Q: The target is a plastocyanin/azurin family copper-binding protein from Rhodobacterales: MEPEYLMVQPGDTVKFIAADPGHNAATIAGMIPGDGRKFVGKINEEIEVILTDAGIWGIKCSPHYTMGMVMLIQVGDTPANEADLPDNLPDAARQRMLDILERRDAES

The starting binder is a nanobody: QVQLVESGGGLVQAGGSLRLSCAASGFIERIYLLAWYRQAPGKEREWVAAIYAADDDTKYADSVKGRFTISRDNAKNTVYLQMNSLKPEDTAVYYCYVDGLDDYWGQGTQVTVSA

Structure prediction before any mutation:
Amino acid sequence: MEPEYLMVQPGDTVKFIAADPGHNAATIAGMIPGDGRKFVGKINEEIEVILTDAGIWGIKCSPHYTMGMVMLIQVGDTPANEADLPDNLPDAARQRMLDILERRDAES
Amino acid sequence: QVQLVESGGGLVQAGGSLRLSCAASGFIERIYLLAWYRQAPGKEREWVAAIYAADDDTKYADSVKGRFTISRDNAKNTVYLQMNSLKPEDTAVYYCYVDGLDDYWGQGTQVTVSA
Repeated sequence: MEPEYLMVQPGDTVKFIAADPGHNAATIAGMIPGDGRKFVGKINEEIEVILTDAGIWGIKCSPHYTMGMVMLIQVGDTPANEADLPDNLPDAARQRMLDILERRDAES
Repeated sequence: QVQLVESGGGLVQAGGSLRLSCAASGFIERIYLLAWYRQAPGKEREWVAAIYAADDDTKYADSVKGRFTISRDNAKNTVYLQMNSLKPEDTAVYYCYVDGLDDYWGQGTQVTVSA
């Protein structure tokens, strides 16, 4: 997924573009801040969502979740950290998110 | 604690058919997507098929299109995978998955397709 780490503000709209076939965008259980709405896009569907709740949103591609096709969205000013990752992530997804955080930190 | 239980796996010759079932041990509040994944030895778990709870729309991995059919029985909270024209490369542990308010995974059922 690109970008792998996205920073937005509460109330911003995020568009998930279906650039290649076989992908969707869906929220990861345990990575929806506050009272944020879970969404599960259809495969091959471009969707737009409004992210109203500040915090860290985890996003997966449902077909490729267990292969680590994930991204993080920081809504507001608090950066993601390892403690935001739920214990029940698939191994590849957890490793990808840890790699995303490491790459973000190397670029700051 | 709700558990997903798969059944219907087994040994079958190439070209044969199996029907997998997945039942929840209790009530799952708010289901968005039900899916089947599979994992062959030494490989990552891969998606096979999905059905969207809102409209029963179905999607399939290219490797199984035309051979596998996902379906559900809303009254029984049961999801099925009909597998036809089975090939040895379909050999894997098949896992049921529910994407609801939480992630629910089954324990897996072995499917073995012999040449």

A: Every structure and outcome here comes from computational prediction, not from an experiment.

Q: Numbering sequentially along each chain, what do the binder substitutions Tyr32→Val and Leu33→Ile in CDR1, with Tyr52→Ile in CDR2, do?

A: This mutant is predicted to bind much more weakly, so the starting design remains the parent sequence. There, Tyr32 rests against target Lys38 and Val40, Leu33 touches Val40, and Tyr52 hydrogen-bonds to the backbone of target Gly41 and Ile43. Branched aliphatic side chains may cover this loop poorly, but the mutant has no reliable placement, and no single substitution can be blamed.

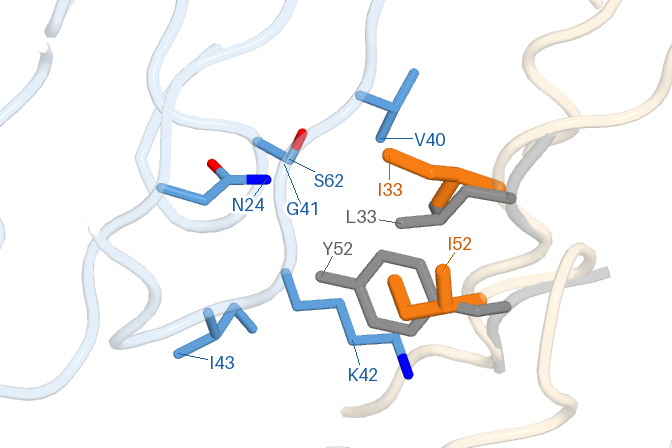
Tyr52→Ile and Leu33→Ile are overlaid on the parent's pose near target Val40 to Ile43, with old side chains gray, new ones orange and target residues blue. Here and below, any dashes link polar atoms that lie close in one sampled model; some don't hold up in repeat predictions, and the text doesn't count them.

Q: What about Tyr32→Glu, Asp57→Ser and Asp99→Asn, one in each CDR?

A: Predicted binding is far weaker, and the complex is too uncertain to read. In the parent sequence, Asp57 forms a salt bridge with target Lys42, and Asp99 pairs with target Lys38 and Lys60. Neutralizing these acids probably sacrifices that attraction, though the loss of the Tyr32 ring could also matter.

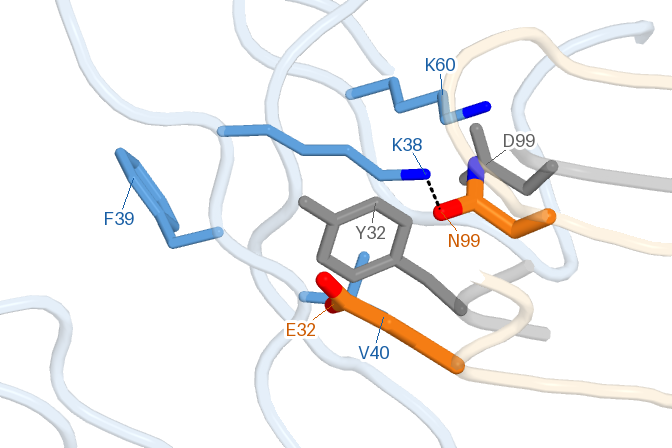
Asp99→Asn and Tyr32→Glu are shown with target Lys38, Val40 and Lys60.

Q: How does Lys59→Tyr in CDR2 fare?

A: It is predicted to bind more tightly and becomes the parent sequence. Lys59 touches only target Ile43, whereas tyrosine lies against Lys42 as well. The ring plausibly offers a broader surface while removing a positive charge near a target lysine. Elsewhere, binder Tyr52 gains a hydrogen bond to target Asn24, although binder Asp103 loses its links to target Lys60 and Tyr65.

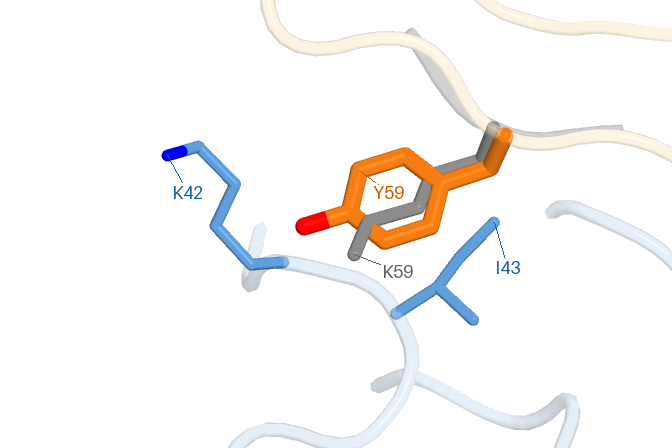
Lys59→Tyr appears beside target Lys42 and Ile43.

Q: And Tyr52→Pro?

A: The mutant is expected to bind much more weakly and is set aside. Tyr52 lies over target Gly41 and Lys42 while hydrogen-bonding to Asn24 and the loop backbone. Proline has neither that reach nor a hydroxyl, and it may distort CDR2, but no dependable structure emerges to show this.

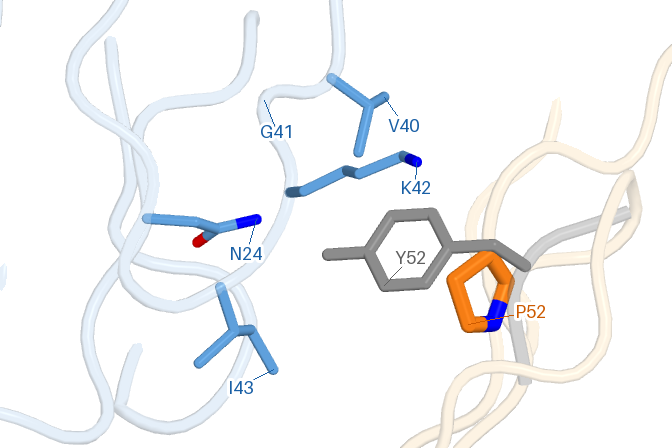
Tyr52→Pro is shown with target Asn24 and Val40 to Ile43.

Q: What happens with Asp99→Glu in CDR3?

A: Binding is predicted to be much weaker, so Asp99 stays. Glutamate keeps the salt bridges to target Lys38 and Lys60 and adds packing against Lys38 and Val40, while binder Asp103 regains its pairing with Lys60. However, binder Leu33 loses target Val40, and binder Tyr59 loses target Lys42. The longer acid may nudge the loop away from these partners, though the contacts do not fully explain so large a drop.

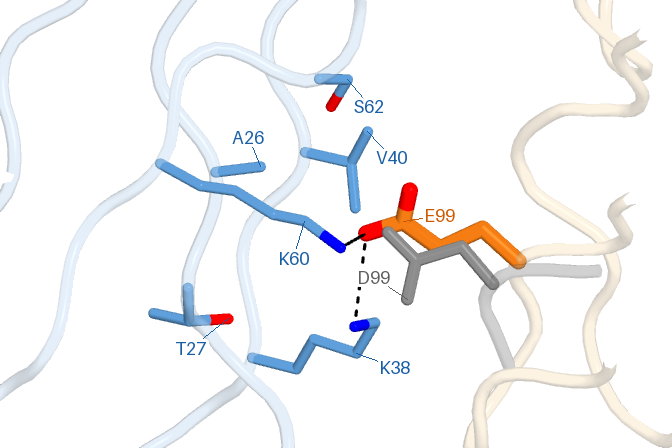
Asp99→Glu is drawn among target Lys38, Val40 and Lys60.

Q: What does Tyr52→Gln do?

A: It is predicted to bind far more weakly, with no trustworthy arrangement on the target, and is dropped. Glutamine can form hydrogen bonds, but it is flexible and has no aromatic face. Polarity alone seems insufficient to replace tyrosine against target Gly41 and Lys42.

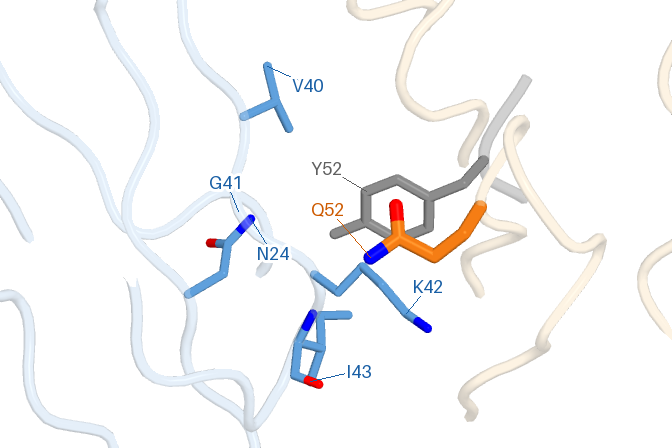
Tyr52→Gln appears with target Asn24, Gly41, Lys42 and Ile43.

Q: And Tyr97→Leu in CDR3?

A: Much weaker binding is predicted, and Tyr97 is retained. The tyrosine hydrogen-bonds to Lys60 on a target strand, whereas leucine makes no lasting contact. Binder Asp103 recovers its salt bridge to that lysine, apparently without compensating. The position probably needs tyrosine's length and polar tip.

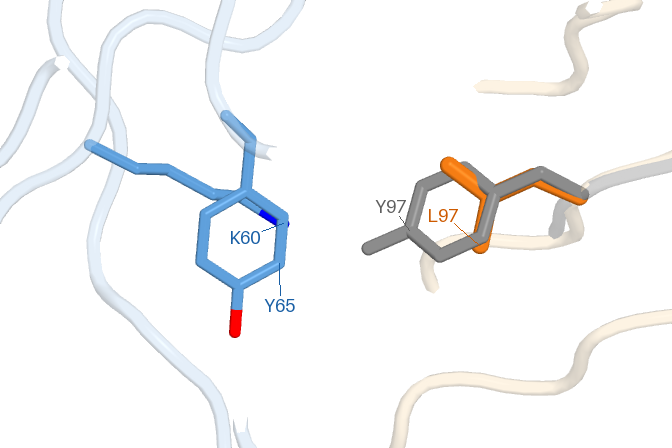
Tyr97→Leu is shown near target Lys60 and Tyr65.

Q: How do Leu33→Phe, Tyr59→Gln and Tyr97→Asp do together?

A: This mutant is computed to bind much more weakly, leaving the parent sequence unchanged. It enlarges the side chain facing target Val40, removes the ring beside Lys42 and Ile43, and shortens the partner of Lys60. Any of these could hurt, and the modelled complex is too uncertain to separate them.

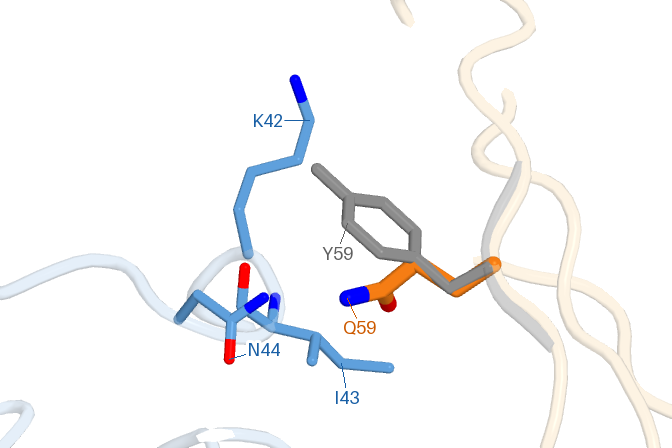
Tyr59→Gln is overlaid on the parent's pose beside target Lys42, Ile43 and Asn44.

Q: What about Tyr32→Trp in CDR1?

A: The prediction is tighter binding, and Trp32 joins Tyr59 in the parent sequence. Tryptophan meets the same target residues as tyrosine, Lys38 and Val40, and its larger ring may cover the valine and the lysine's hydrocarbon stem more fully. Binder Asp103 also regains its salt bridge to target Lys60 and its hydrogen bond to Tyr65 while losing contact with Ala29, so part of the benefit may be indirect.

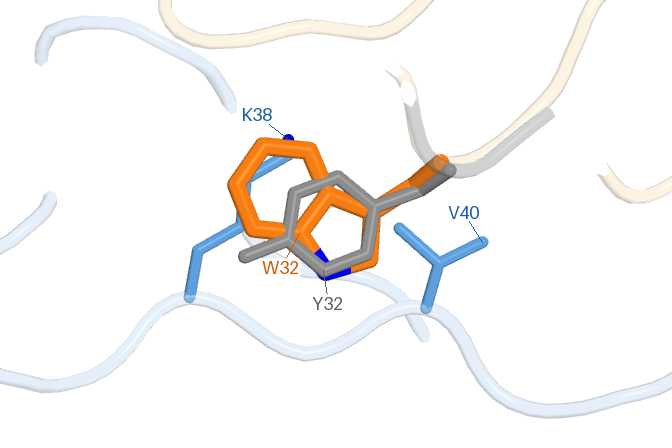
Tyr32→Trp is drawn with target Lys38 and Val40.

Q: What comes of Tyr52→Lys and Asp57→Thr in CDR2, with Leu101→Phe in CDR3?

A: The combination is predicted to bind far more weakly and is discarded. In the parent sequence, Tyr52 and Asp57 both engage target Lys42, while Leu101 only grazes target Ala29. Adding a positive charge and removing an acid near that lysine is plausibly unfavorable, but there is no reliable pose to confirm it.

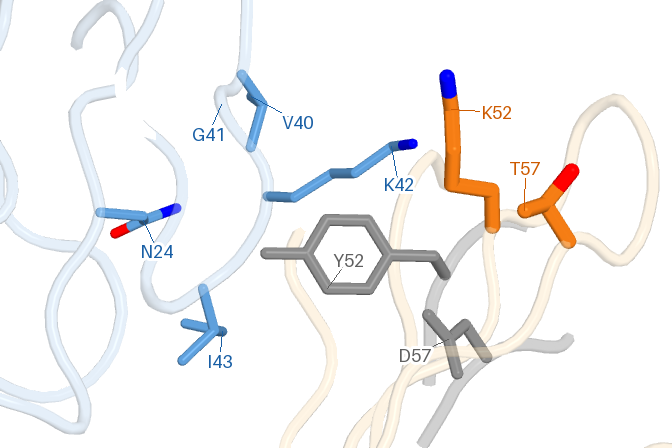
Tyr52→Lys and Asp57→Thr appear with target Asn24 and Val40 to Ile43.

Q: And Gly100→Asp in CDR3?

A: It is expected to bind much more weakly, so glycine stays. Either residue hydrogen-bonds through its backbone to target Lys38, and the only loss is the packing of binder framework residue Tyr37 against target Thr66. The contacts explain little here. Perhaps CDR3 needs glycine's small size or backbone freedom.

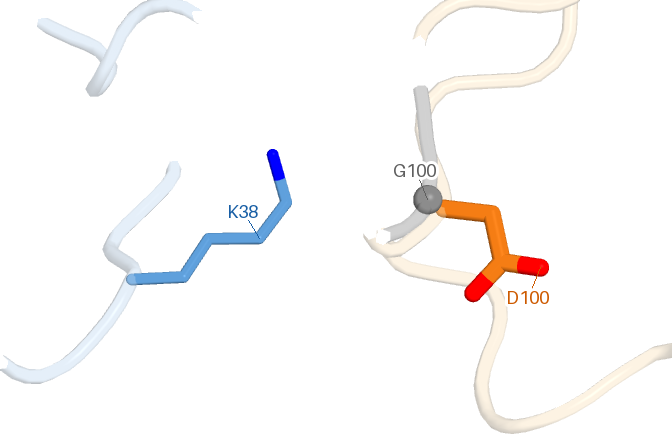
Gly100→Asp is shown beside target Lys38.

Q: How does Tyr59→Leu compare with the parent sequence?

A: Modelled binding is much weaker, and Tyr59 is kept. Leucine still touches target Ile43 but misses Lys42, as the original lysine does. Binder Leu33 also loses target Val40, Trp47 loses Ile43, and Tyr52 loses its hydrogen bond to Asn24. This suggests that hydrophobicity is not enough, and that the ring helps seat the surrounding interface.

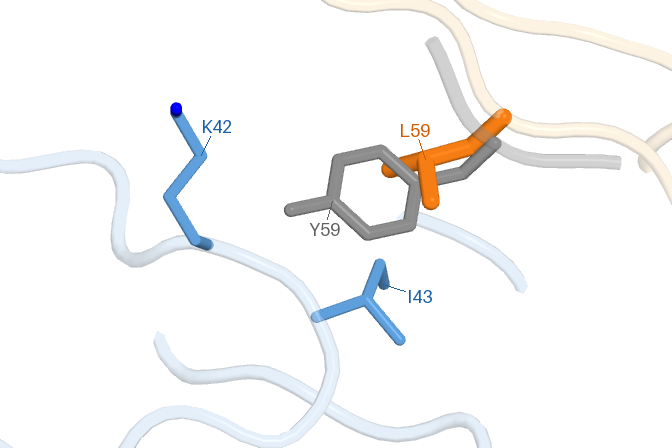
Tyr59→Leu is drawn with target Lys42 and Ile43.

Q: What about Ala54→Glu in CDR2, with Leu101→Gln and Asp103→Glu in CDR3?

A: This mutant is predicted to bind more tightly, and all three substitutions enter the parent sequence. Glu103 keeps aspartate's salt bridge to target Lys60 and hydrogen bond to Tyr65. It adds a hydrogen bond to the backbone of target Ala29 and packs against Ala29 and Tyr65. Binder position 54 has no persistent contact before or after, and position 101 still just brushes Ala29. The longer reach of Glu103 is a plausible explanation, but this mutant does not isolate it.

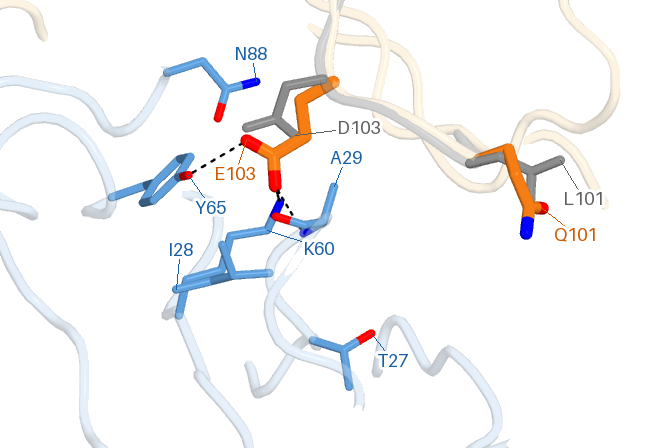
Asp103→Glu and Leu101→Gln are shown with target Ala29, Lys60 and Tyr65.

Q: What does Tyr52→Gln do in this parent sequence?

A: Again it is predicted to bind much more weakly, and tyrosine stays. Glutamine touches target Lys42 but loses the packing on Gly41 and the hydrogen bonds to Asn24, Gly41 and Ile43. Binder Leu33, Glu44 and Trp47 also lose target Val40, Met67 and Ile43, respectively, which suggests that Tyr52 helps position the whole nanobody.

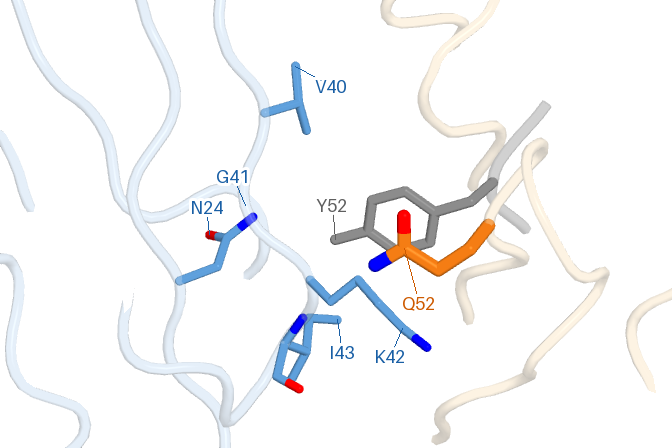
Tyr52→Gln is drawn against target Asn24 and Val40 to Ile43.

Q: And Tyr52→His?

A: Far weaker binding is predicted, so histidine is not adopted. It rests on target Lys42 and hydrogen-bonds to the Val40 backbone, in place of tyrosine's bonds to Asn24, Gly41 and Ile43. Binder Glu44 loses target Met67, and Tyr59 loses Lys42. A smaller aromatic ring apparently cannot put its polar group where tyrosine does.

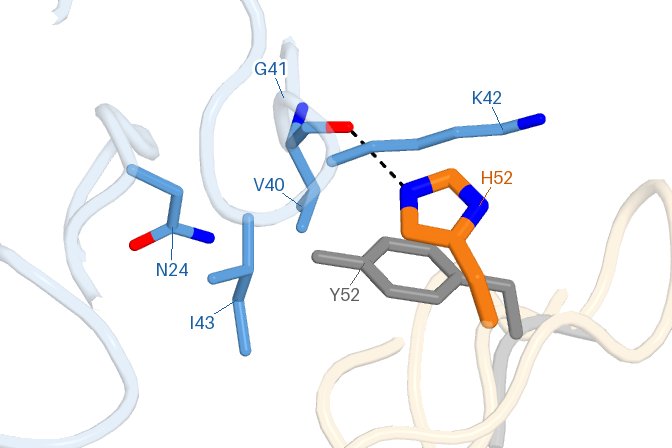
Tyr52→His appears with target Asn24, Val40, Gly41, Lys42 and Ile43.

Q: What happens with Tyr52→Ile, Asp57→Arg and Glu103→Asp?

A: The mutant is computed to bind much more weakly and is not kept. It removes the hydrogen-bonding ring at 52, puts a positive charge where Asp57 pairs with target Lys42, and shortens the acid that reaches the target's Ala29 backbone. Each could contribute, but its position on the target is unresolved.

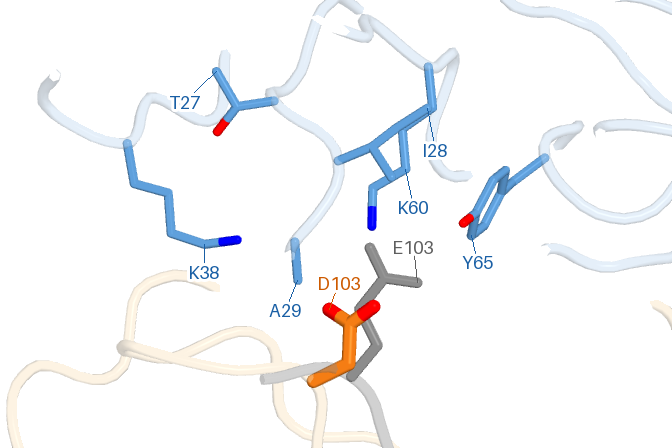
Glu103→Asp is shown among target Ala29, Lys60 and Tyr65.

Q: And Trp32→Lys, Tyr52→Gln and Tyr59→Lys?

A: Predicted binding is much weaker, and the parent sequence stands. Lys32 keeps target Val40 but loses Lys38, while Lys59 keeps target Ile43 but loses Lys42. Gln52 touches Lys42 and bonds to the Gly41 backbone, without tyrosine's bonds to Asn24 and Ile43. Binder Asp57 also loses its salt bridge, and Glu44 and Glu103 no longer pack against target Met67 and Tyr65, respectively. Lost aromatic surface and repulsion between lysines may both be involved.

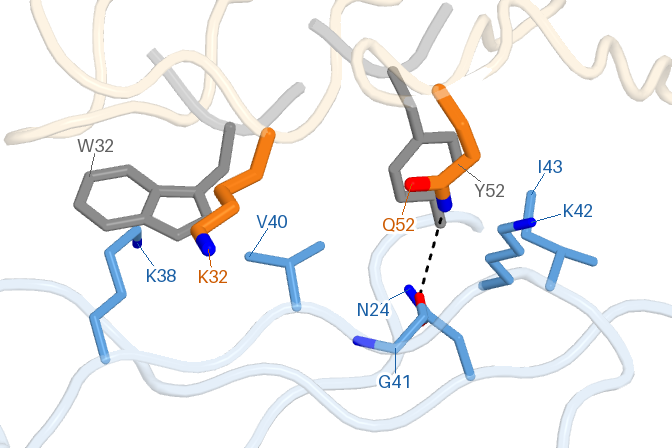
Tyr52→Gln and Trp32→Lys are drawn with target Asn24, Lys38 and Val40 to Ile43.

Q: Which design is best overall?

A: It carries Tyr32→Trp, Ala54→Glu, Lys59→Tyr, Leu101→Gln and Asp103→Glu. It is predicted to bind much more tightly than the starting design, with a confidently modelled interface.

Its sequence is: QVQLVESGGGLVQAGGSLRLSCAASGFIERIWLLAWYRQAPGKEREWVAAIYAEDDDTYYADSVKGRFTISRDNAKNTVYLQMNSLKPEDTAVYYCYVDGQDEYWGQGTQVTVSA

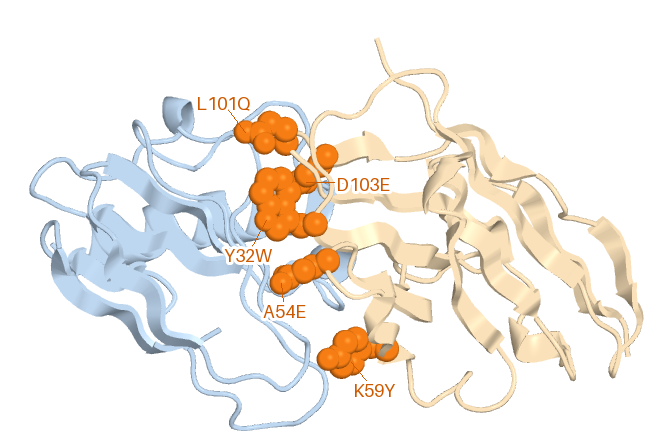
The whole final complex is shown with the target pale blue, the binder pale orange and the side chains that differ from the start as orange spheres.

Q: What does this target want from a binder?

A: The predictions favor aromatic side chains along the target loop from Lys38 to Ile43: tryptophan at binder position 32 and tyrosine at 52 and 59. Tyr52 combines packing with hydrogen bonds to the target backbone, and proline, glutamine and histidine each fall far short of it.

They also favor acids of suitable length facing the target's lysines. Binder Asp55 and Asp57 pair with Lys42, and the short Asp99 with Lys38 and Lys60. Tyr97 and the longer Glu103 also engage Lys60, although the support for Glu103 comes only from combined substitutions. Binder framework residues Tyr37, Glu44, Arg45, Trp47 and Trp105 contact the target stretch from Ser62 to Met67, but their preferences are untested.

The predictions argue against replacing the rings at 52, 59 or 97 with smaller side chains, lengthening Asp99, or putting aspartate in place of Gly100. Less directly, they also disfavor removing acids or adding positive charge near target Lys38 and Lys42.